Student: The target is a NADAR family protein. What is its site like, and where does this 64-residue minibinder sit?

Target sequence: MLSKINSFQGEYRFLSNFWLVPIVFEGITFPSVEHAYQAAKTLEIGWRHRIASLQSPGKAKRVGRLSELREDWEDVKLDIMEQLVLSKFSLNNGLRFKLLETGGAELIEGNNWGDTYWGEHKGVGKNHLGKILMKVRYELRNG

Starting binder: MKKLSDAEIKRIMGMLEEIIDLAKEASQVKDPDELKQILDEMENFILEIEDMMLFGGDYPERRH

Predicted complex (target, then binder):
Amino acid sequence: MLSKINSFQGEYRFLSNFWLVPIVFEGITFPSVEHAYQAAKTLEIGWRHRIASLQSPGKAKRVGRLSELREDWEDVKLDIMEQLVLSKFSLNNGLRFKLLETGGAELIEGNNWGDTYWGEHKGVGKNHLGKILMKVRYELRNG
Amino acid sequence: MKKLSDAEIKRIMGMLEEIIDLAKEASQVKDPDELKQILDEMENFILEIEDMMLFGGDYPERRH
């Protein structure tokens, strides 16, 4: 059993927000956590439907950058990400099993592009996505 | 075209490294669904690089 998983690639790609899986958020079905997260940045329903229709998470990320940011975004973004990640792993038995199979391993979104909020770059970062994944793993094991 | 800072160049180089790693992984994969996921990740980095080259540091890091 690994003590640390710091790359969400290969067998661990399912941990990435880019993993294609239907995610329901506030009445709309999105193709991935990334789509739903980017859509949640705005309260404009039409913009959310536009993001839900995009063919890839990268396009959702680009379009989401252009949305009218909700006033309270910085206050809610961590809770929204946790809600989306919990939904991904609680409502999909295969993904739940794979997450639980990571045991007690530390989960780190390691990256070369410099994200130190959601992950770590060169060993530095808040790793909020990894922390959320580990919190969800604990909750699913004990619920 | 806006001239890129040293920090922006380093970020682009990091994203190019990610693209190279993804391409190496893709060469070993036969499952079409797994391949699509890898290609989508490569696309993301290409789009990010395009935006950095066109706008520089004017846009905040999306992951923030």
């Amino acid at each position: 059993m690994l003590s640390k998983i710091n790359s969400f690639q290969g067998e661990y790609r399912f941990l990435s927000n880019f993993w294609l899986v239907p995610i329901v958020f506030e009445g709309i079905t999105f193709p991935s956590v990334e789509h739903a997260y980017q859509a949640a940045k705005t309260l404009e329903i039409g913009w959310r439907h536009r993001i839900a229709s995009l063919q890839s998470p990268g396009k959702a990320k680009r379009v989401g950058r252009l949305s009218e940011l909700r006033e309270d975004w910085e206050d809610v973004k961590l809770d929204i990400m946790e809600q989306l990640v919990l939904s991904k792993f609680s409502l999909n038995n295969g993904l739940r099993f794979k997450l639980l199979e990571t045991g007690g391993a530390e989960l780190i979104e390691g990256n070369n592009w410099g994200d130190t909020y959601w992950g770590e770059h060169k060993g530095v970062g808040k790793n909020h996505l990894g922390k959320i994944l580990m919190k969800v793993r604990y909750e699913l094991r004990n619920g | 075209m806006k001239k890129l800072s040293d920090a922006e160049i380093k970020r682009i180089m990091g994203m190019l490294e990610e693209i190279i790693d993804l391409a190496k992984e893709a060469s070993q994969v036969k499952d079409p669904d797994e391949l699509k996921q890898i290609l989508d990740e490569m696309e993301n980095f290409i789009l990010e690089i395009e935006d950095m080259m066109l706008f520089g540091g004017d846009y905040p890091e999306r992951r923030h």

Tutor: The site spans helices and loops, with basic residues such as Arg13, Lys59, Lys61, Arg62 and Arg65, and nonpolar ones such as Phe18, Trp19, Leu20 and Trp113. The binder lays two helices and a tail across it. Every structure and outcome here is computed, and no binding has been measured.

Student: In round one, would R11W, K36V and E50W make binding stronger?

Tutor: No, predicted binding weakens sharply. On the binder's second helix, Val36 loses the lysine's packing against target Leu20, and Trp50 loses the glutamate's salt bridge to target Arg62. Binder Leu47 and Glu41 also shed contacts, while position 11 only grazes target Trp113 either way. No single mutation can be blamed, and the start remains the running best.

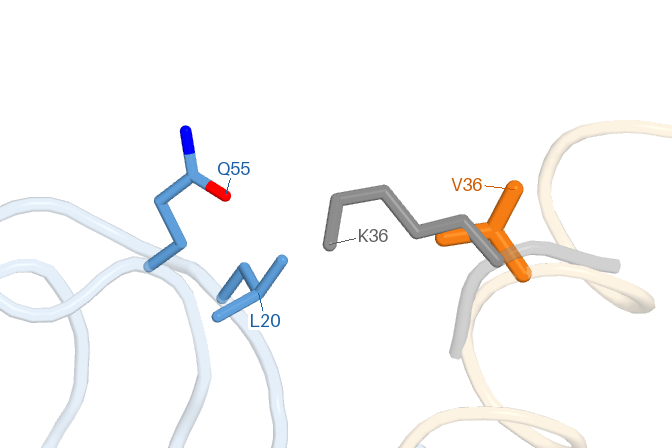
K36V beside target Leu20 and Gln55, with the old side chain gray, the new one orange and target residues blue. The close-ups each come from a single predicted structure, whose polar contacts are dashed; the text goes by what most predictions agree on, which may be fewer bonds.

Student: Briefly, how does R63H change binding?

Tutor: It leaves predicted binding about as is. Arg63, in the binder's tail, only brushes target Lys61, and histidine finds no lasting partner, so there seems little to lose. The mutation is not kept.

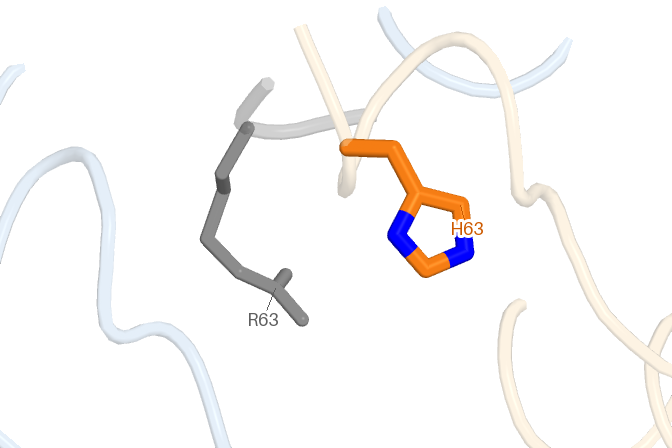
R63H, with the old binder laid onto the new pose and no target residue near enough to draw.

Student: Can I order E50G without worrying about losing binding?

Tutor: No, binding is predicted to drop. Glycine cannot replace the salt bridge from binder Glu50 to target Arg62, and its flexibility may also loosen the second helix.

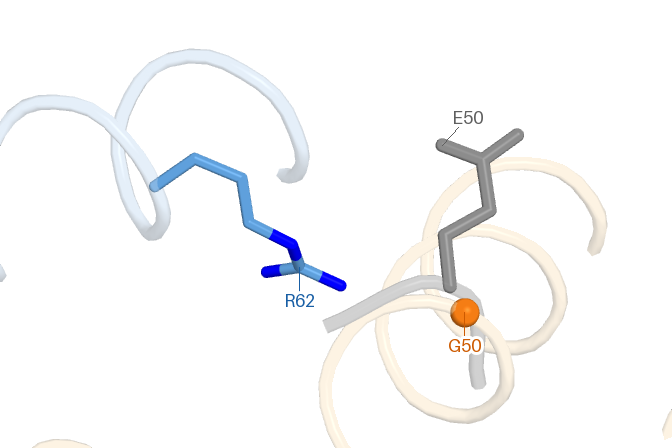
E50G beside target Arg62.

Student: If the binder carried E43I, D51N and R63A, would it bind more tightly?

Tutor: No, it is predicted to fare far worse, with no reliable placement on the target. In the running best, Glu43 hydrogen-bonds to target Ser56 and pairs with target Lys59, while Asp51 pairs with target Arg62 and Arg65. Removing those second-helix charges plausibly matters more than trimming the tail's Arg63, though this round cannot separate them.

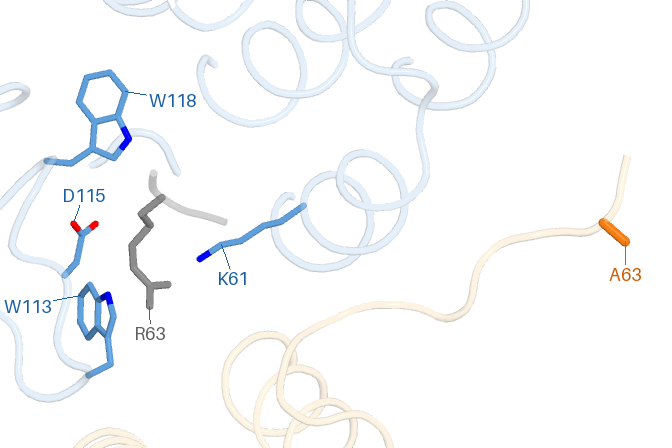
R63A, with the variant laid onto the earlier pose, near target Lys61, Trp113, Asp115 and Trp118.

Student: What do E25L, E34A and E43F do to binding?

Tutor: They erode predicted binding severely, leaving the binder's position uncertain. Glu25, on its first helix, normally hydrogen-bonds to the backbone of target Gly10 and pairs with target Arg13. Leucine's side chain can do neither, and Phe43 cannot supply the charge facing target Lys59. Binder Glu34 only skims Arg13, so its loss may matter less.

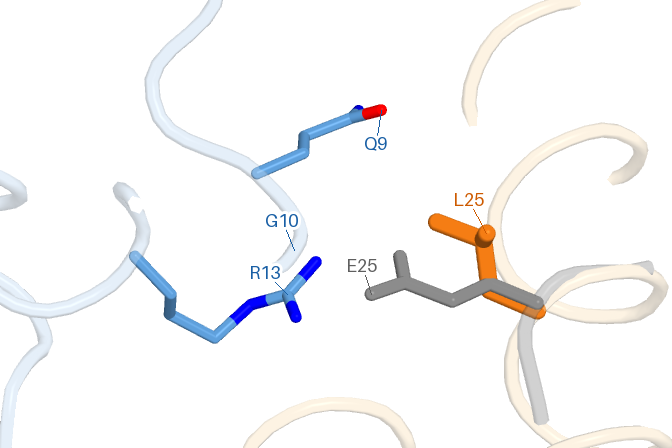
E25L, with the variant laid onto the earlier pose, near target Gln9, Gly10 and Arg13.

Student: Is E41K safe to order?

Tutor: No, expect a steep drop in binding. Binder Glu41, on the second helix, lies against target Arg13 and forms a salt bridge with it. Lysine reverses the charge, so repulsion is a reasonable inference, although the variant has no trustworthy pose to inspect.

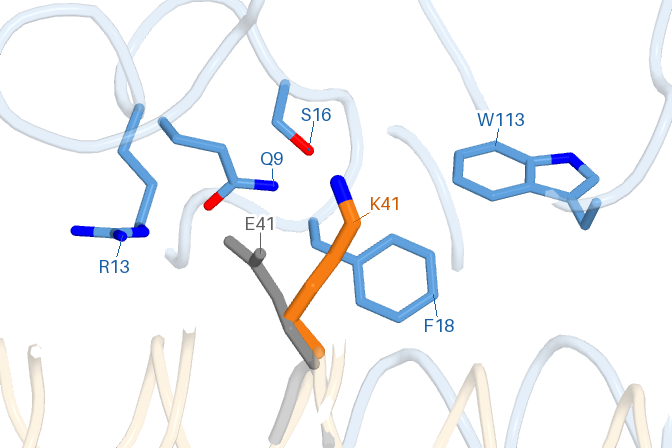
E41K among target Gln9, Arg13, Ser16, Phe18 and Trp113.

Student: Would E25K, D40E and F45Y strengthen binding?

Tutor: No, modelled binding weakens greatly, and no convincing complex emerges. Binder Lys25 puts a positive charge where glutamate pairs with target Arg13. The other mutations lengthen binder Asp40, which rests on target Pro57, and add a hydroxyl to binder Phe45, which rests on target Trp113. Any of these could contribute.

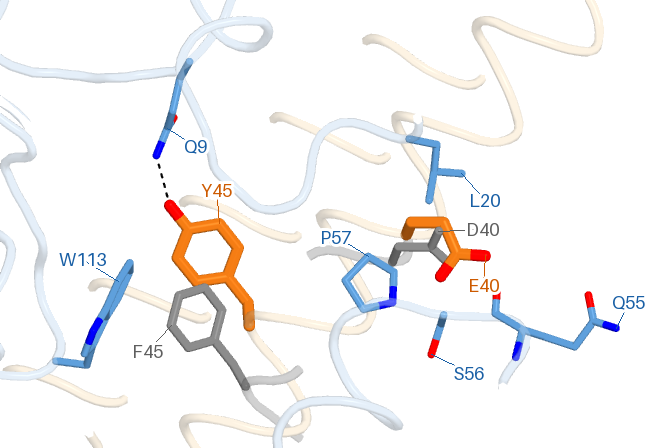
D40E and F45Y, with target residues including Pro57 and Trp113.

Student: How about the effect of I38L, F45L and L47A?

Tutor: They cut predicted binding heavily, and the binder cannot be placed with confidence. Its Phe45 gives up the ring that meets target Trp113, and its Leu47 loses the bulk that covers target Gly58, Lys59 and Arg62. Binder Ile38 hardly reaches target Arg13, so thinner packing at the other two positions is the likelier cause.

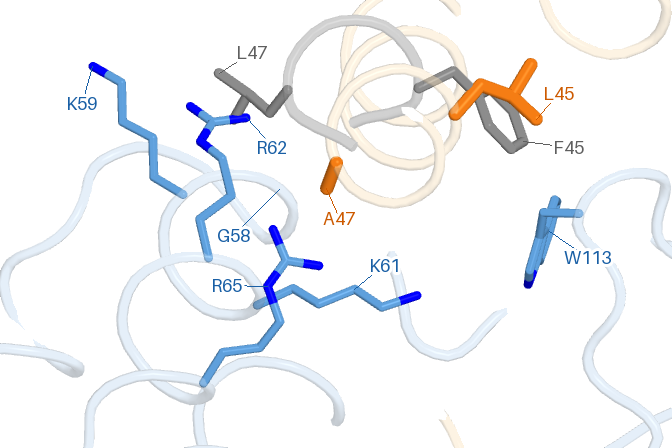
L47A and F45L, with target residues including Gly58, Lys59, Arg62 and Trp113.

Student: Can I order E50V and count on keeping binding?

Tutor: No, predicted binding falls a long way, further than with glycine. The salt bridge to target Arg62 disappears again, and binder Leu47 also loses its hold on target Gly58 and Arg62. Valine's branched side chain suits helices poorly, which might explain the wider disturbance.

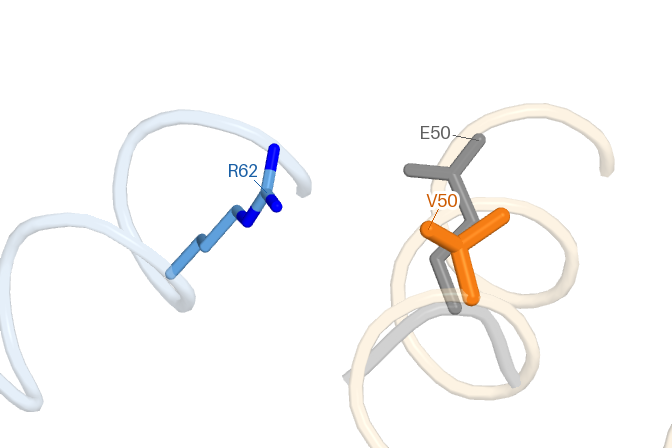
E50V beside target Arg62.

Student: With E48D, would binding get stronger?

Tutor: No, predicted binding stays about the same. The shorter acid on the second helix still pairs with target Lys61 and Arg65, and binder Asn44 gains a hydrogen bond to that lysine. Charge seems to matter more than reach here. The start is still the running best.

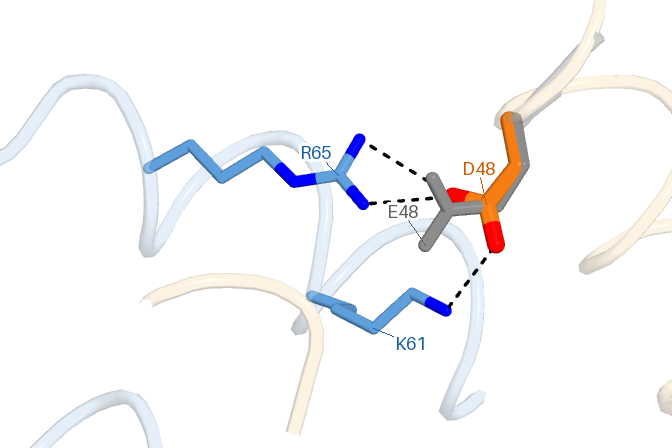
E48D beside target Lys61 and Arg65.

Student: What does R63F do?

Tutor: It leaves computed binding much as it is. Arginine grazes target Lys61, and phenylalanine also skims target Trp113, Asp115 and Trp118. The ring never settles against them, which may be why it adds nothing, and it is not kept.

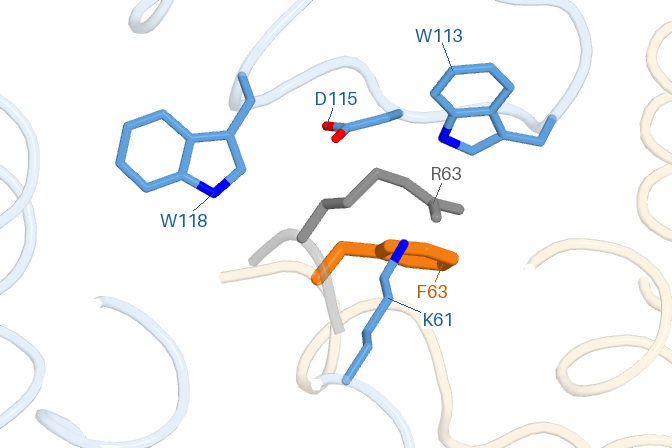
R63F near target Lys61, Trp113, Asp115 and Trp118.

Student: Can I order N44G without risking binding?

Tutor: Yes, binding is predicted to improve. Binder Asn44, midway along the second helix, presses against target Phe18 and Gly58, whereas glycine scarcely meets them. The contacts alone don't explain the gain, though removing the side chain may relieve crowding or avoid burying a polar amide. This becomes the running best.

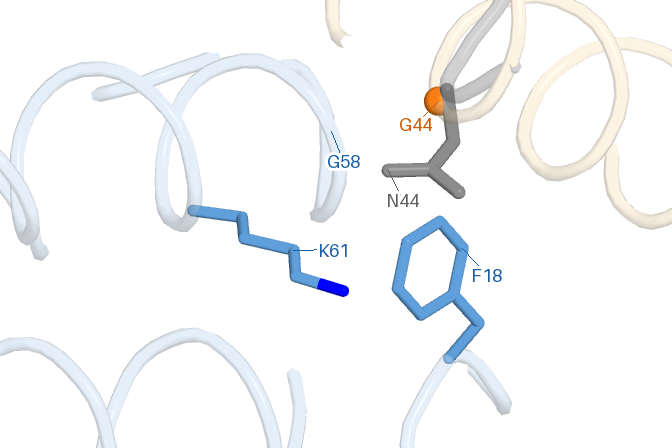
N44G near target Phe18, Gly58 and Lys61.

Student: Would adding D21K, D33F and Q37H strengthen binding?

Tutor: Yes, predicted binding gets stronger. On the binder's second helix, Asp33 has no stable partner, but Phe33 lies against target Trp19. Binder His37 preserves glutamine's packing against target Trp19 and Leu20 and its hydrogen bond to the Leu20 backbone. Binder position 21 still just brushes target Asn112, while binder Glu41 trades target Arg13 for a hydrogen bond to target Ser16. The new aromatic contact is an appealing explanation, but it is not isolated. All three mutations join N44G in the running best.

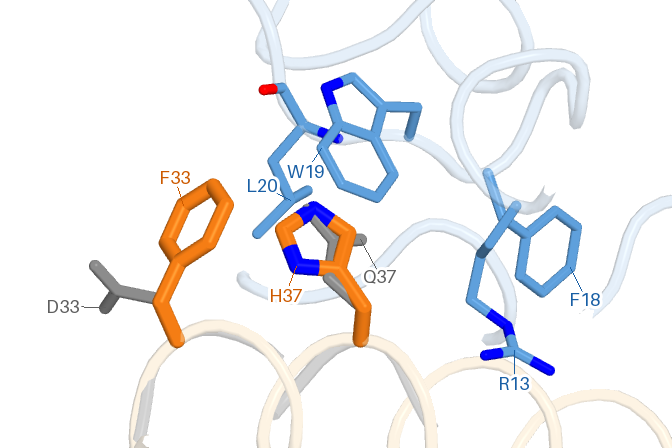
Q37H and D33F near target Arg13, Phe18, Trp19 and Leu20.

Student: How do K2H, R63H and H64Q change binding?

Tutor: They leave predicted binding essentially unchanged. Binder position 2 stays out of the interface. In the tail, His63 removes a positive charge near target Lys61, rests against target Arg65 and Leu69, and makes a backbone hydrogen bond to target Lys41. Binder Gln64 keeps a backbone hydrogen bond to target Tyr37 and replaces packing against target Trp118 with another. Binder Glu41 returns to target Arg13. The rearrangement brings no clear benefit and is not kept.

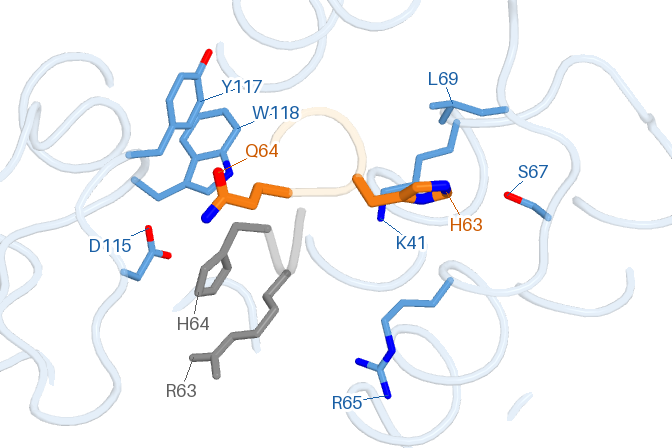
H64Q and R63H, with the old binder laid onto the new pose, near target residues including Lys41, Arg65, Leu69 and Trp118.

Student: Could I safely order H37E, L47A and R63W?

Tutor: No, expect much weaker binding, with no dependable pose. The binder gains an acid where His37 meets target Trp19 and Leu20, loses Leu47's bulk against target Gly58, Lys59 and Arg62, and swaps the arginine near target Lys61 for a large ring. L47A again accompanies a big loss, but again in company.

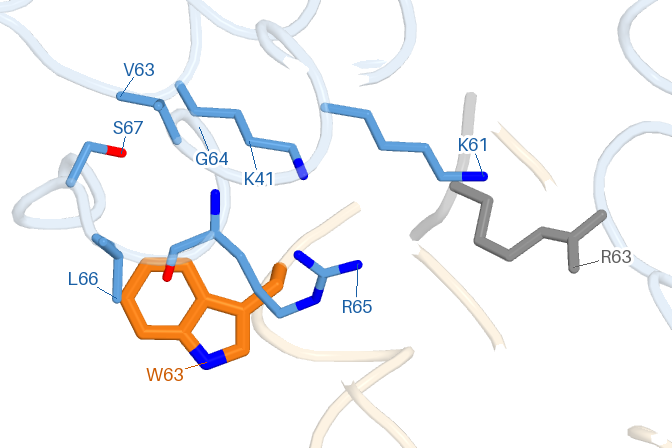
R63W, with the variant laid onto the earlier pose, near target residues including Lys41, Lys61 and Arg65.

Student: If the binder carried E43Y, would binding strengthen?

Tutor: No, it is predicted to weaken instead. Tyrosine still lies against target Ser56 and Lys59, but without glutamate's hydrogen bond and salt bridge. Binder Glu25 also loses its bond to target Gly10, and binder Glu41 and Glu48 switch partners. Packing appears a poor substitute for polar pairing here.

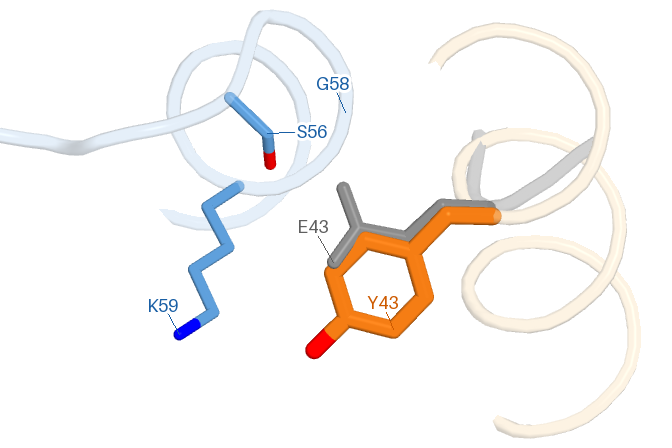
E43Y beside target Ser56, Gly58 and Lys59.

Student: What do V29T, E48D and P60L do to binding?

Tutor: They leave modelled binding about level. Binder position 29, in a loop, stays uninvolved. Binder Asp48 keeps the pairing with target Lys61 and adds target Arg65, which the tail's Leu60 also leans on, unlike proline. Binder Glu41 moves back to target Arg13, and the backbone of binder His64 bonds to target Lys77. Extra contacts need not mean a better design, and the running best stands.

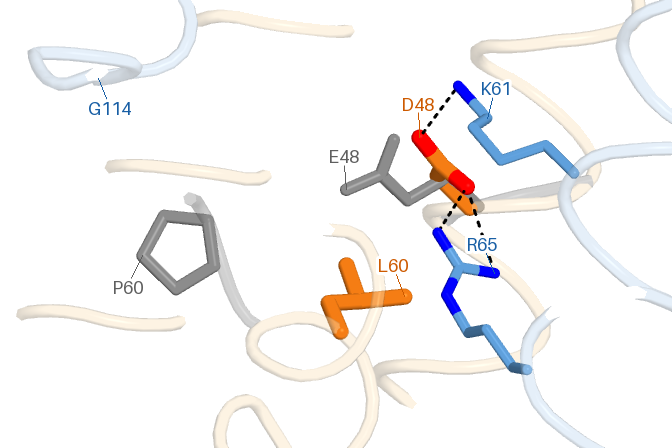
E48D and P60L near target Lys61, Arg65 and Gly114.

Student: Which design comes out best overall?

Tutor: The one carrying D21K, D33F, Q37H and N44G. It is predicted to bind better than the start, with a confidently modelled interface.

Final binder: MKKLSDAEIKRIMGMLEEIIKLAKEASQVKDPFELKHILDEMEGFILEIEDMMLFGGDYPERRH

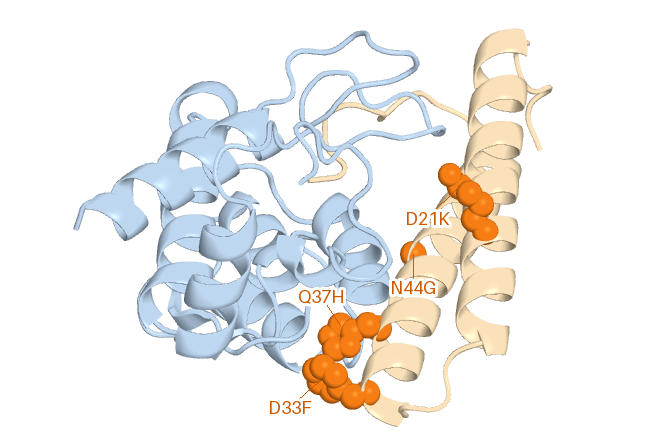
The whole final complex, with the target pale blue, the binder pale orange and side chains that differ from the start as orange spheres.

Student: So what does this target want from a binder?

Tutor: The predictions favor acids facing its basic residues. Single mutations support binder Glu50 opposite target Arg62, Glu43 opposite target Ser56 and Lys59, and Glu41 near target Arg13 and Ser16. Binder Glu25 and Asp51 look useful too, though only combined mutations test them, and position 48 accepts either acid.

They also favor glycine at binder position 44 and, with less certain individual credit, Phe33 and His37 against target Trp19, Phe45 against target Trp113, and Leu47 across target Gly58, Lys59 and Arg62. Binder Met15 and Glu18 also meet target Trp113, but are never varied. Reworking the tail offers little. Avoid reversing the charge at binder position 41 or replacing the paired acids with uncharged side chains, and be wary of shrinking Phe45 or Leu47.